Biochemist: The target is a MerR family transcriptional regulator from Salinisphaeraceae.

Target sequence: MYLTIGETARRCGCSVQSLRHYQALGLLQPADHTAGGQRLYDAAGLQRAHFIRAARAMGFGLSGIGEMLTLSDAPDADCEQVRALACAQLRETEKRMRELRSLQAALKQLVGACSGGSAADCRILAAMNGDGLASNRPGEPRWA

Starting binder: SRAREAARLWREFQRSYESAAERVRERRRRRGGGDDDDDDDELLRLDMLYIVFFFLYLFLAAAA

Structural biologist: All structures and binding outcomes here are computed, and none has been checked by experiment.

Biochemist: What does F54V do to the binder?

Structural biologist: F54, on its second helix, rests against the target's F51, M68 and S72. The mutation is predicted to destabilize the complex severely, leaving no reliable pose. Valine is probably too short to fill this largely hydrophobic site.

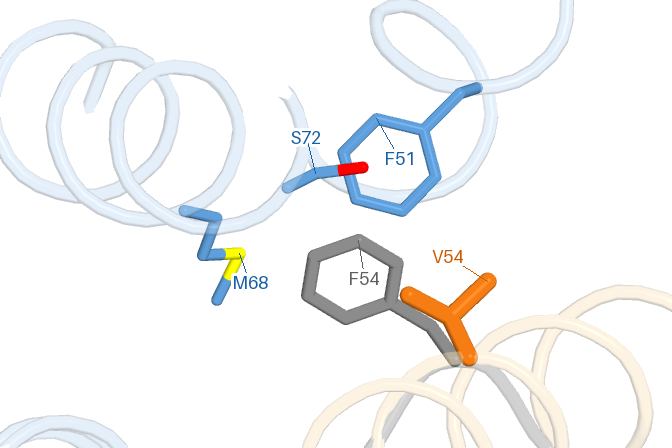
F54V overlaid on the starting pose by target F51, M68 and S72, with the old side chain gray, the new orange and the target blue. The close-ups each come from a single predicted structure, whose polar contacts are dashed; the text goes by what most predictions agree on, which may be fewer bonds.

Biochemist: What about R25E, R29E and F55H together?

Structural biologist: On the first helix, R25 hydrogen-bonds to the backbone of target R11 and C12, and R29 to that of R10. F55 lies against target M68, L85, A86 and Q89. Computed binding drops sharply, and the binder's placement becomes uncertain. Polar histidine may suit that greasy patch poorly, but the glutamates could share the blame.

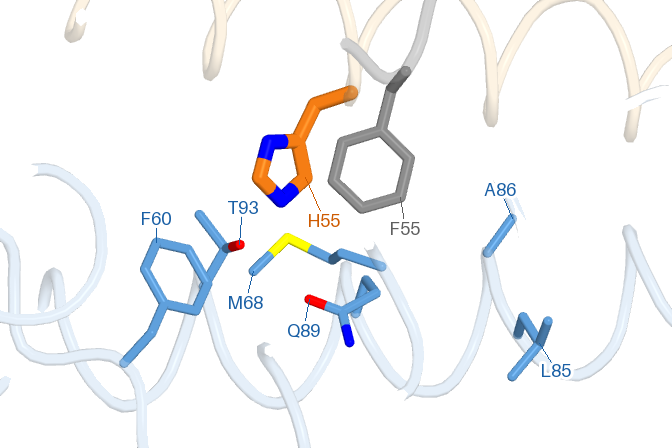
F55H among target M68, L85, A86 and Q89.

Biochemist: And R25Y, Y50F and F54M?

Structural biologist: R25 also touches target G13 and R53, Y50 meets target H50, F51 and A54, and F54 adjoins target M68. This mutant is a far poorer predicted binder, without a dependable pose. Losing the ring at 54 may matter again, though nothing isolates it.

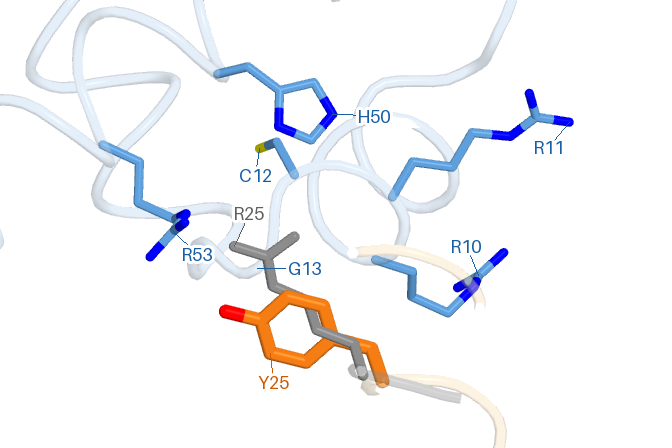
R25Y near target C12, G13 and R53.

Biochemist: How do E18I, Y50L and A61M fare?

Structural biologist: E18 leans on target Q47 and H50, Y50 sits by target F51, and A61 has no lasting contact. Predicted affinity increases, making this the parent, the design that further mutations build on. I18 keeps the same partners, L50 retains only target F51, M61 stays free, and binder I51 loses target M58. Isoleucine may pack at 18 without the cost of burying a charge, but the credit can't be assigned.

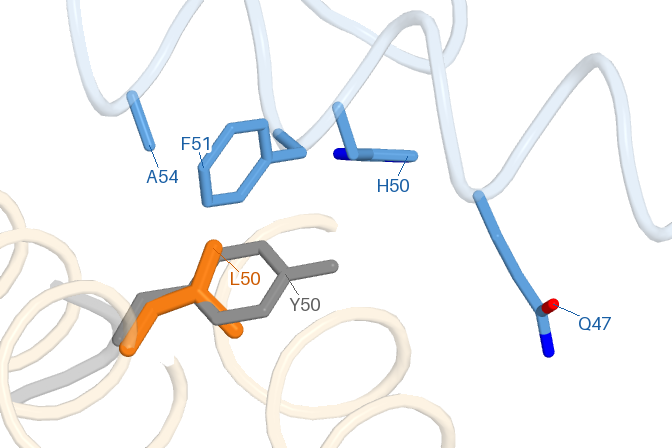
Y50L beside target H50, F51 and A54.

Biochemist: What happens with R25H alone?

Structural biologist: R25 now hydrogen-bonds to the target's C12 backbone and touches G13, with its positive charge close to target R53. The mutation is predicted to strengthen binding and is carried forward. H25 preserves those contacts and settles against R53, while binder R29 regains its bond to the target's R10 backbone. Mostly neutral histidine probably relieves repulsion while still donating a hydrogen bond.

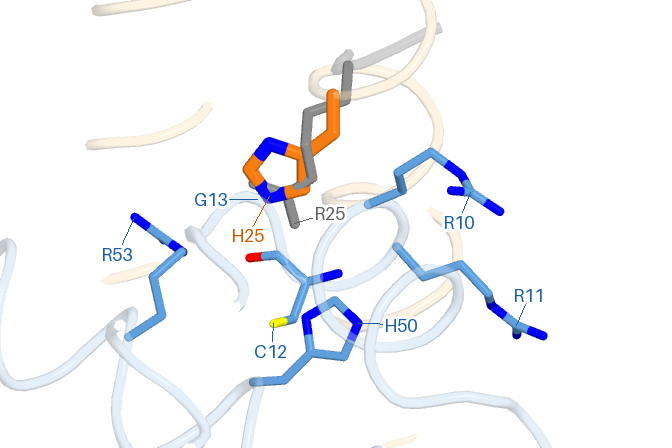
R25H with target C12, G13 and R53.

Biochemist: Next, E22R, D47E and M48L?

Structural biologist: E22 forms a salt bridge with target R11 and a hydrogen bond with target H50. D47 pairs with target R53, and both D47 and M48 touch target M58. Predicted affinity decreases steeply, and no trustworthy pose emerges. R22 would face another arginine, and the longer E47 may fit its salt bridge badly.

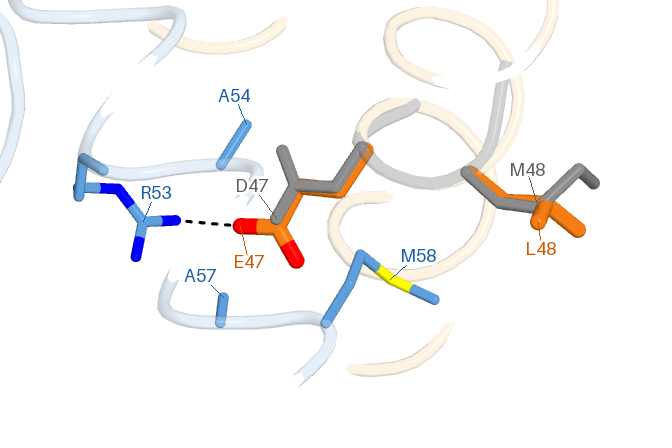
D47E and M48L near target R53 and M58.

Biochemist: What of R29M, L44H, D47N and L50I?

Structural biologist: R29 bonds to the target's R10 backbone, L44 covers target M58, D47 pairs with target R53, and L50 touches target F51. Computed binding goes down. M29 disengages, H44 only grazes M58, and N47 loses the salt bridge, while I50 keeps its contact. Binder Y17 and H25 also let go of R53, so weaker anchoring around that arginine is a plausible cause.

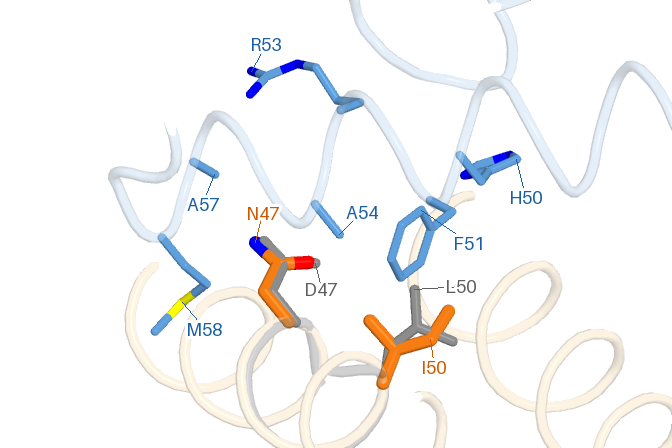
D47N and L50I beside target F51, R53, A54 and M58.

Biochemist: Does S16E matter?

Structural biologist: S16, on the first helix, has no persistent target contact. Predicted affinity is essentially unchanged, so the parent stays. E16 finds no partner either, presumably leaving its charge in solvent.

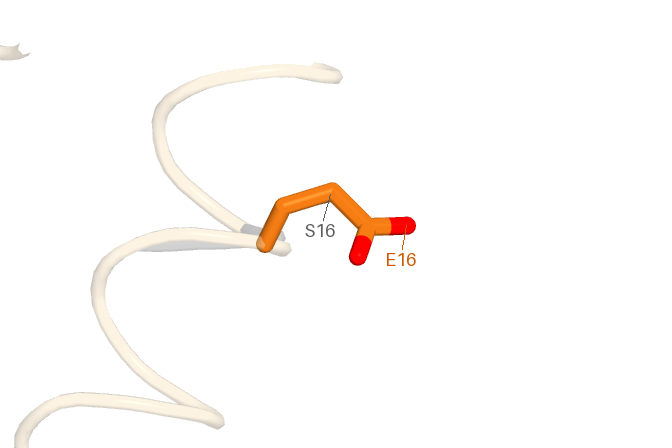
S16E, with no target residue close enough to show.

Biochemist: And S19E?

Structural biologist: S19 also lies off the interface. Computed binding holds about level, and the mutation isn't kept. The glutamate again seems too far from the target to contribute.

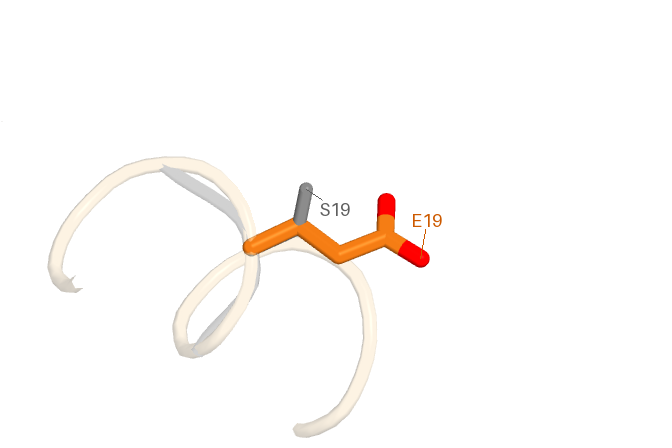
S19E, with no target residue in range.

Biochemist: How about R29W, L43S, F54H and F55Y?

Structural biologist: R29 holds target R10, L43 rests on target R53, and the phenylalanines flank target M68. The set is predicted to weaken binding greatly. W29 loses the hydrogen bond, S43 makes no stable contact, and H54 gives up target S72, although Y55 keeps its neighbours. Thinner packing and added polarity on the hydrophobic face probably combine.

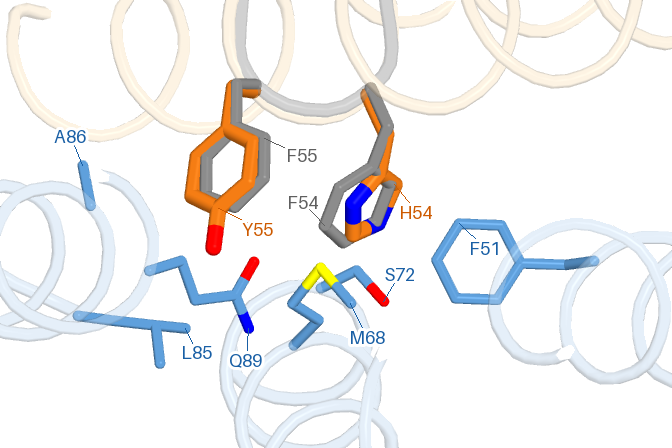
F54H and F55Y against target F51, M68, S72 and L85.

Biochemist: What do Y17Q, A21N, E22Y and F54E give?

Structural biologist: Y17 hydrogen-bonds to target R53, A21 brushes target H50, E22 pairs with target R11, and F54 nestles by target F51. They are predicted to destabilize the complex heavily, with no convincing pose. A carboxylate in the hydrophobic site and the loss of E22's charge are both likely liabilities.

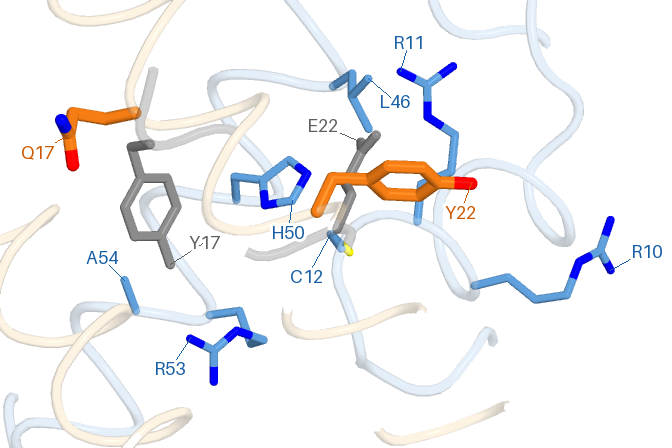
Y17Q and E22Y overlaid on the parent's pose near target R11, H50 and R53.

Biochemist: And L43K by itself?

Structural biologist: L43 lies along target R53. The mutant is a poorer predicted binder. K43 brings a positive charge near that arginine, while binder E22 loses target H50 and binder H25 loses its backbone bond. Repulsion probably unsettles the neighbouring contacts, echoing position 25.

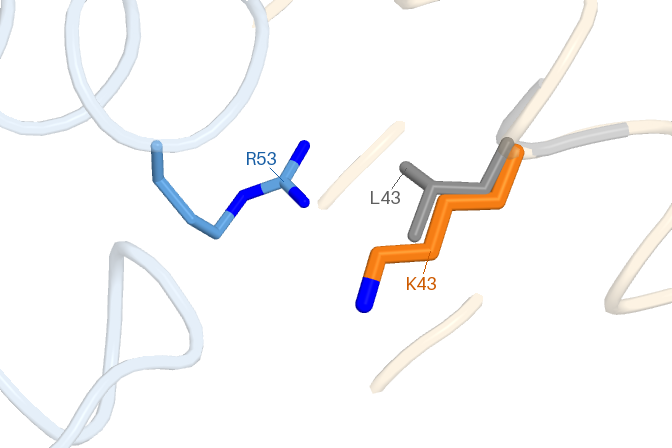
L43K next to target R53.

Biochemist: What comes of A6I, Q14E, L50Y and L60A?

Structural biologist: A6 and L60 have no regular target contact, Q14 skims target Q47, and L50 touches target F51. Computed binding goes up, and this becomes the parent. E14 packs against Q47, and Y50 reaches target A54 as well as F51, while I6 and A60 remain uninvolved. Binder I51 recovers target M58, though binder Y17 loses target H50. Fuller packing may explain it, but each direction of the swap at 50 accompanies a gain, so neither residue is established as preferable.

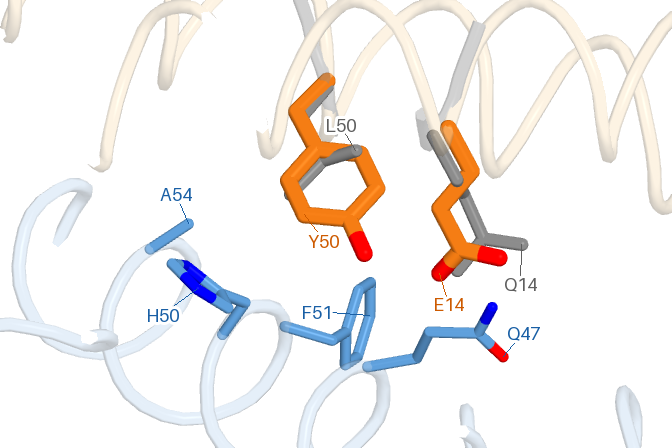
L50Y and Q14E near target Q47, F51 and A54.

Biochemist: What does L58K do?

Structural biologist: L58 fits against target L71, S72 and V82. Predicted affinity decreases. K58 hydrogen-bonds to the backbone of target L71 and A74, and the contacts shift: binder F54 and F59 pick up target L71 and C79, but binder I51 and F55 lose target M58 and Q89. The new bonds probably don't repay partly burying a charge.

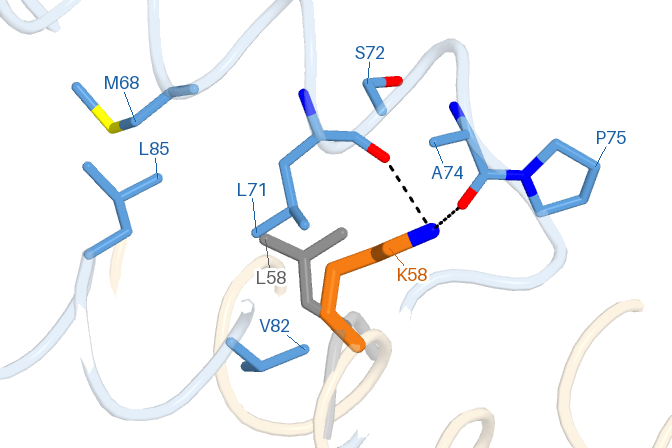
L58K among target L71, S72, A74 and V82.

Biochemist: And M48L on its own?

Structural biologist: M48 contacts target M58. Predicted binding barely moves, so the parent stands. L48 keeps that contact, suggesting either hydrophobe serves; binder R29 loses its backbone bond, for no evident reason. This points to E22R or D47E as the trouble in the earlier mutant containing M48L.

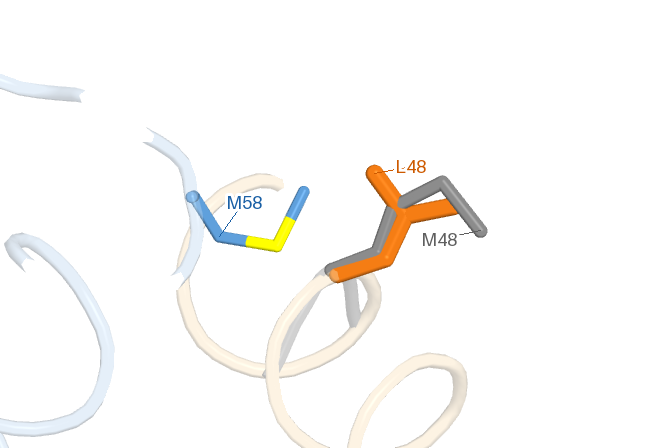
M48L beside target M58.

Biochemist: What about A21V, F54W and F55H?

Structural biologist: A21 lightly touches target H50, F54 meets target F51, M68 and S72, and F55 spans target M68, L85, A86 and Q89. This is a much poorer predicted binder. V21 presses on H50 and W54 reaches L85, but H55 trades all its packing for a hydrogen bond to Q89. Binder H25 and L58 shed contacts too. Lost hydrophobic burial at 55 is a likely cause, though tryptophan may also crowd the site.

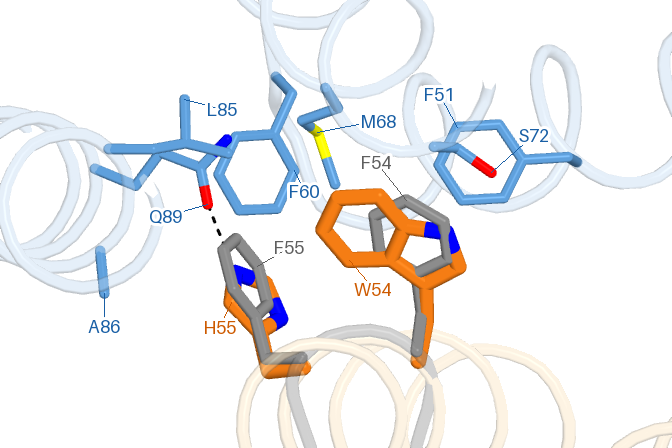
F54W and F55H with target F51, M68, L85 and Q89.

Biochemist: And E14D, I18T and F59N?

Structural biologist: E14 and I18 share target Q47, I18 also meets target H50, and F59 covers target V82, R83 and A86. Computed binding falls a long way, and the pose is unresolved. Each replacement is smaller, and those at 18 and 59 are more polar, so packing probably suffers on both helices.

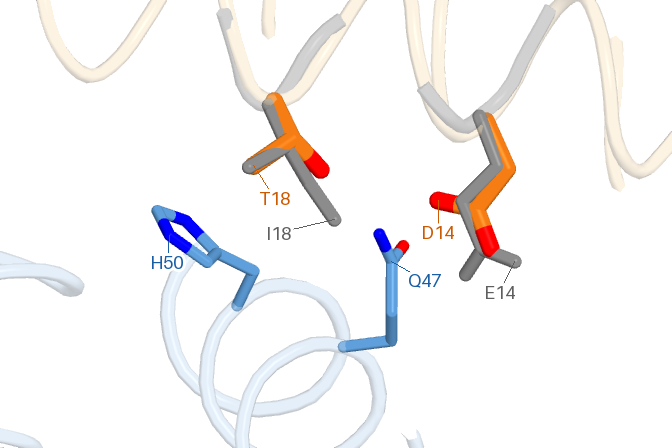
I18T and E14D near target Q47 and H50.

Biochemist: Which design comes out best overall?

Structural biologist: The one carrying A6I, Q14E, E18I, R25H, L60A and A61M, with tyrosine restored at 50. It is a far better predicted binder than the start, with a confidently modelled interface.

Final binder: SRAREIARLWREFERSYISAAERVHERRRRRGGGDDDDDDDELLRLDMLYIVFFFLYLFAMAAA

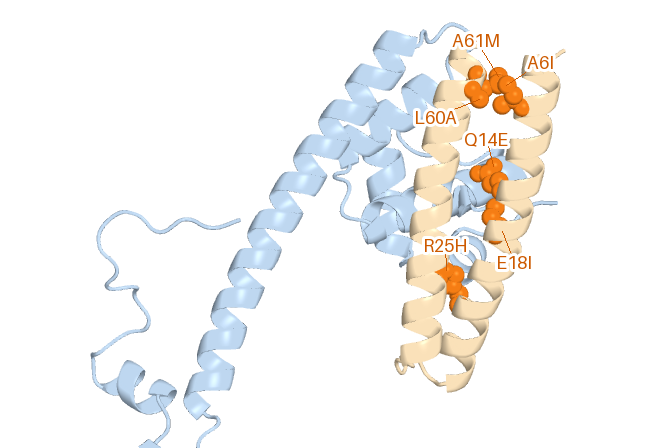
The final complex, with the target pale blue, the binder pale orange and side chains differing from the start as orange spheres.

Biochemist: So what does this target want from a binder?

Structural biologist: The predictions favor a hydrophobic face on the binder's second helix: I51, F54, F55, L58 and F59, covering the target's F51, F60, M68, L71, V82 and L85. L44 and methionine or leucine at 48 cover target M58, and position 50 accepts tyrosine or leucine.

Around target R11 and R53, they favor acidic E22 and D47, hydrogen bonding from Y17 and H25, and uncharged L43. R29 holds the target's R10 backbone, while E14 and I18 pack by target Q47. Many of these preferences rest on combined mutations or retained contacts, so the firmest concern positions 25, 43, 54 and 58.

They disfavor shrinking F54, putting charged or polar side chains on the hydrophobic face, and placing positive charge near target R53. Adding glutamate at 16 or 19, away from the interface, brings no predicted benefit.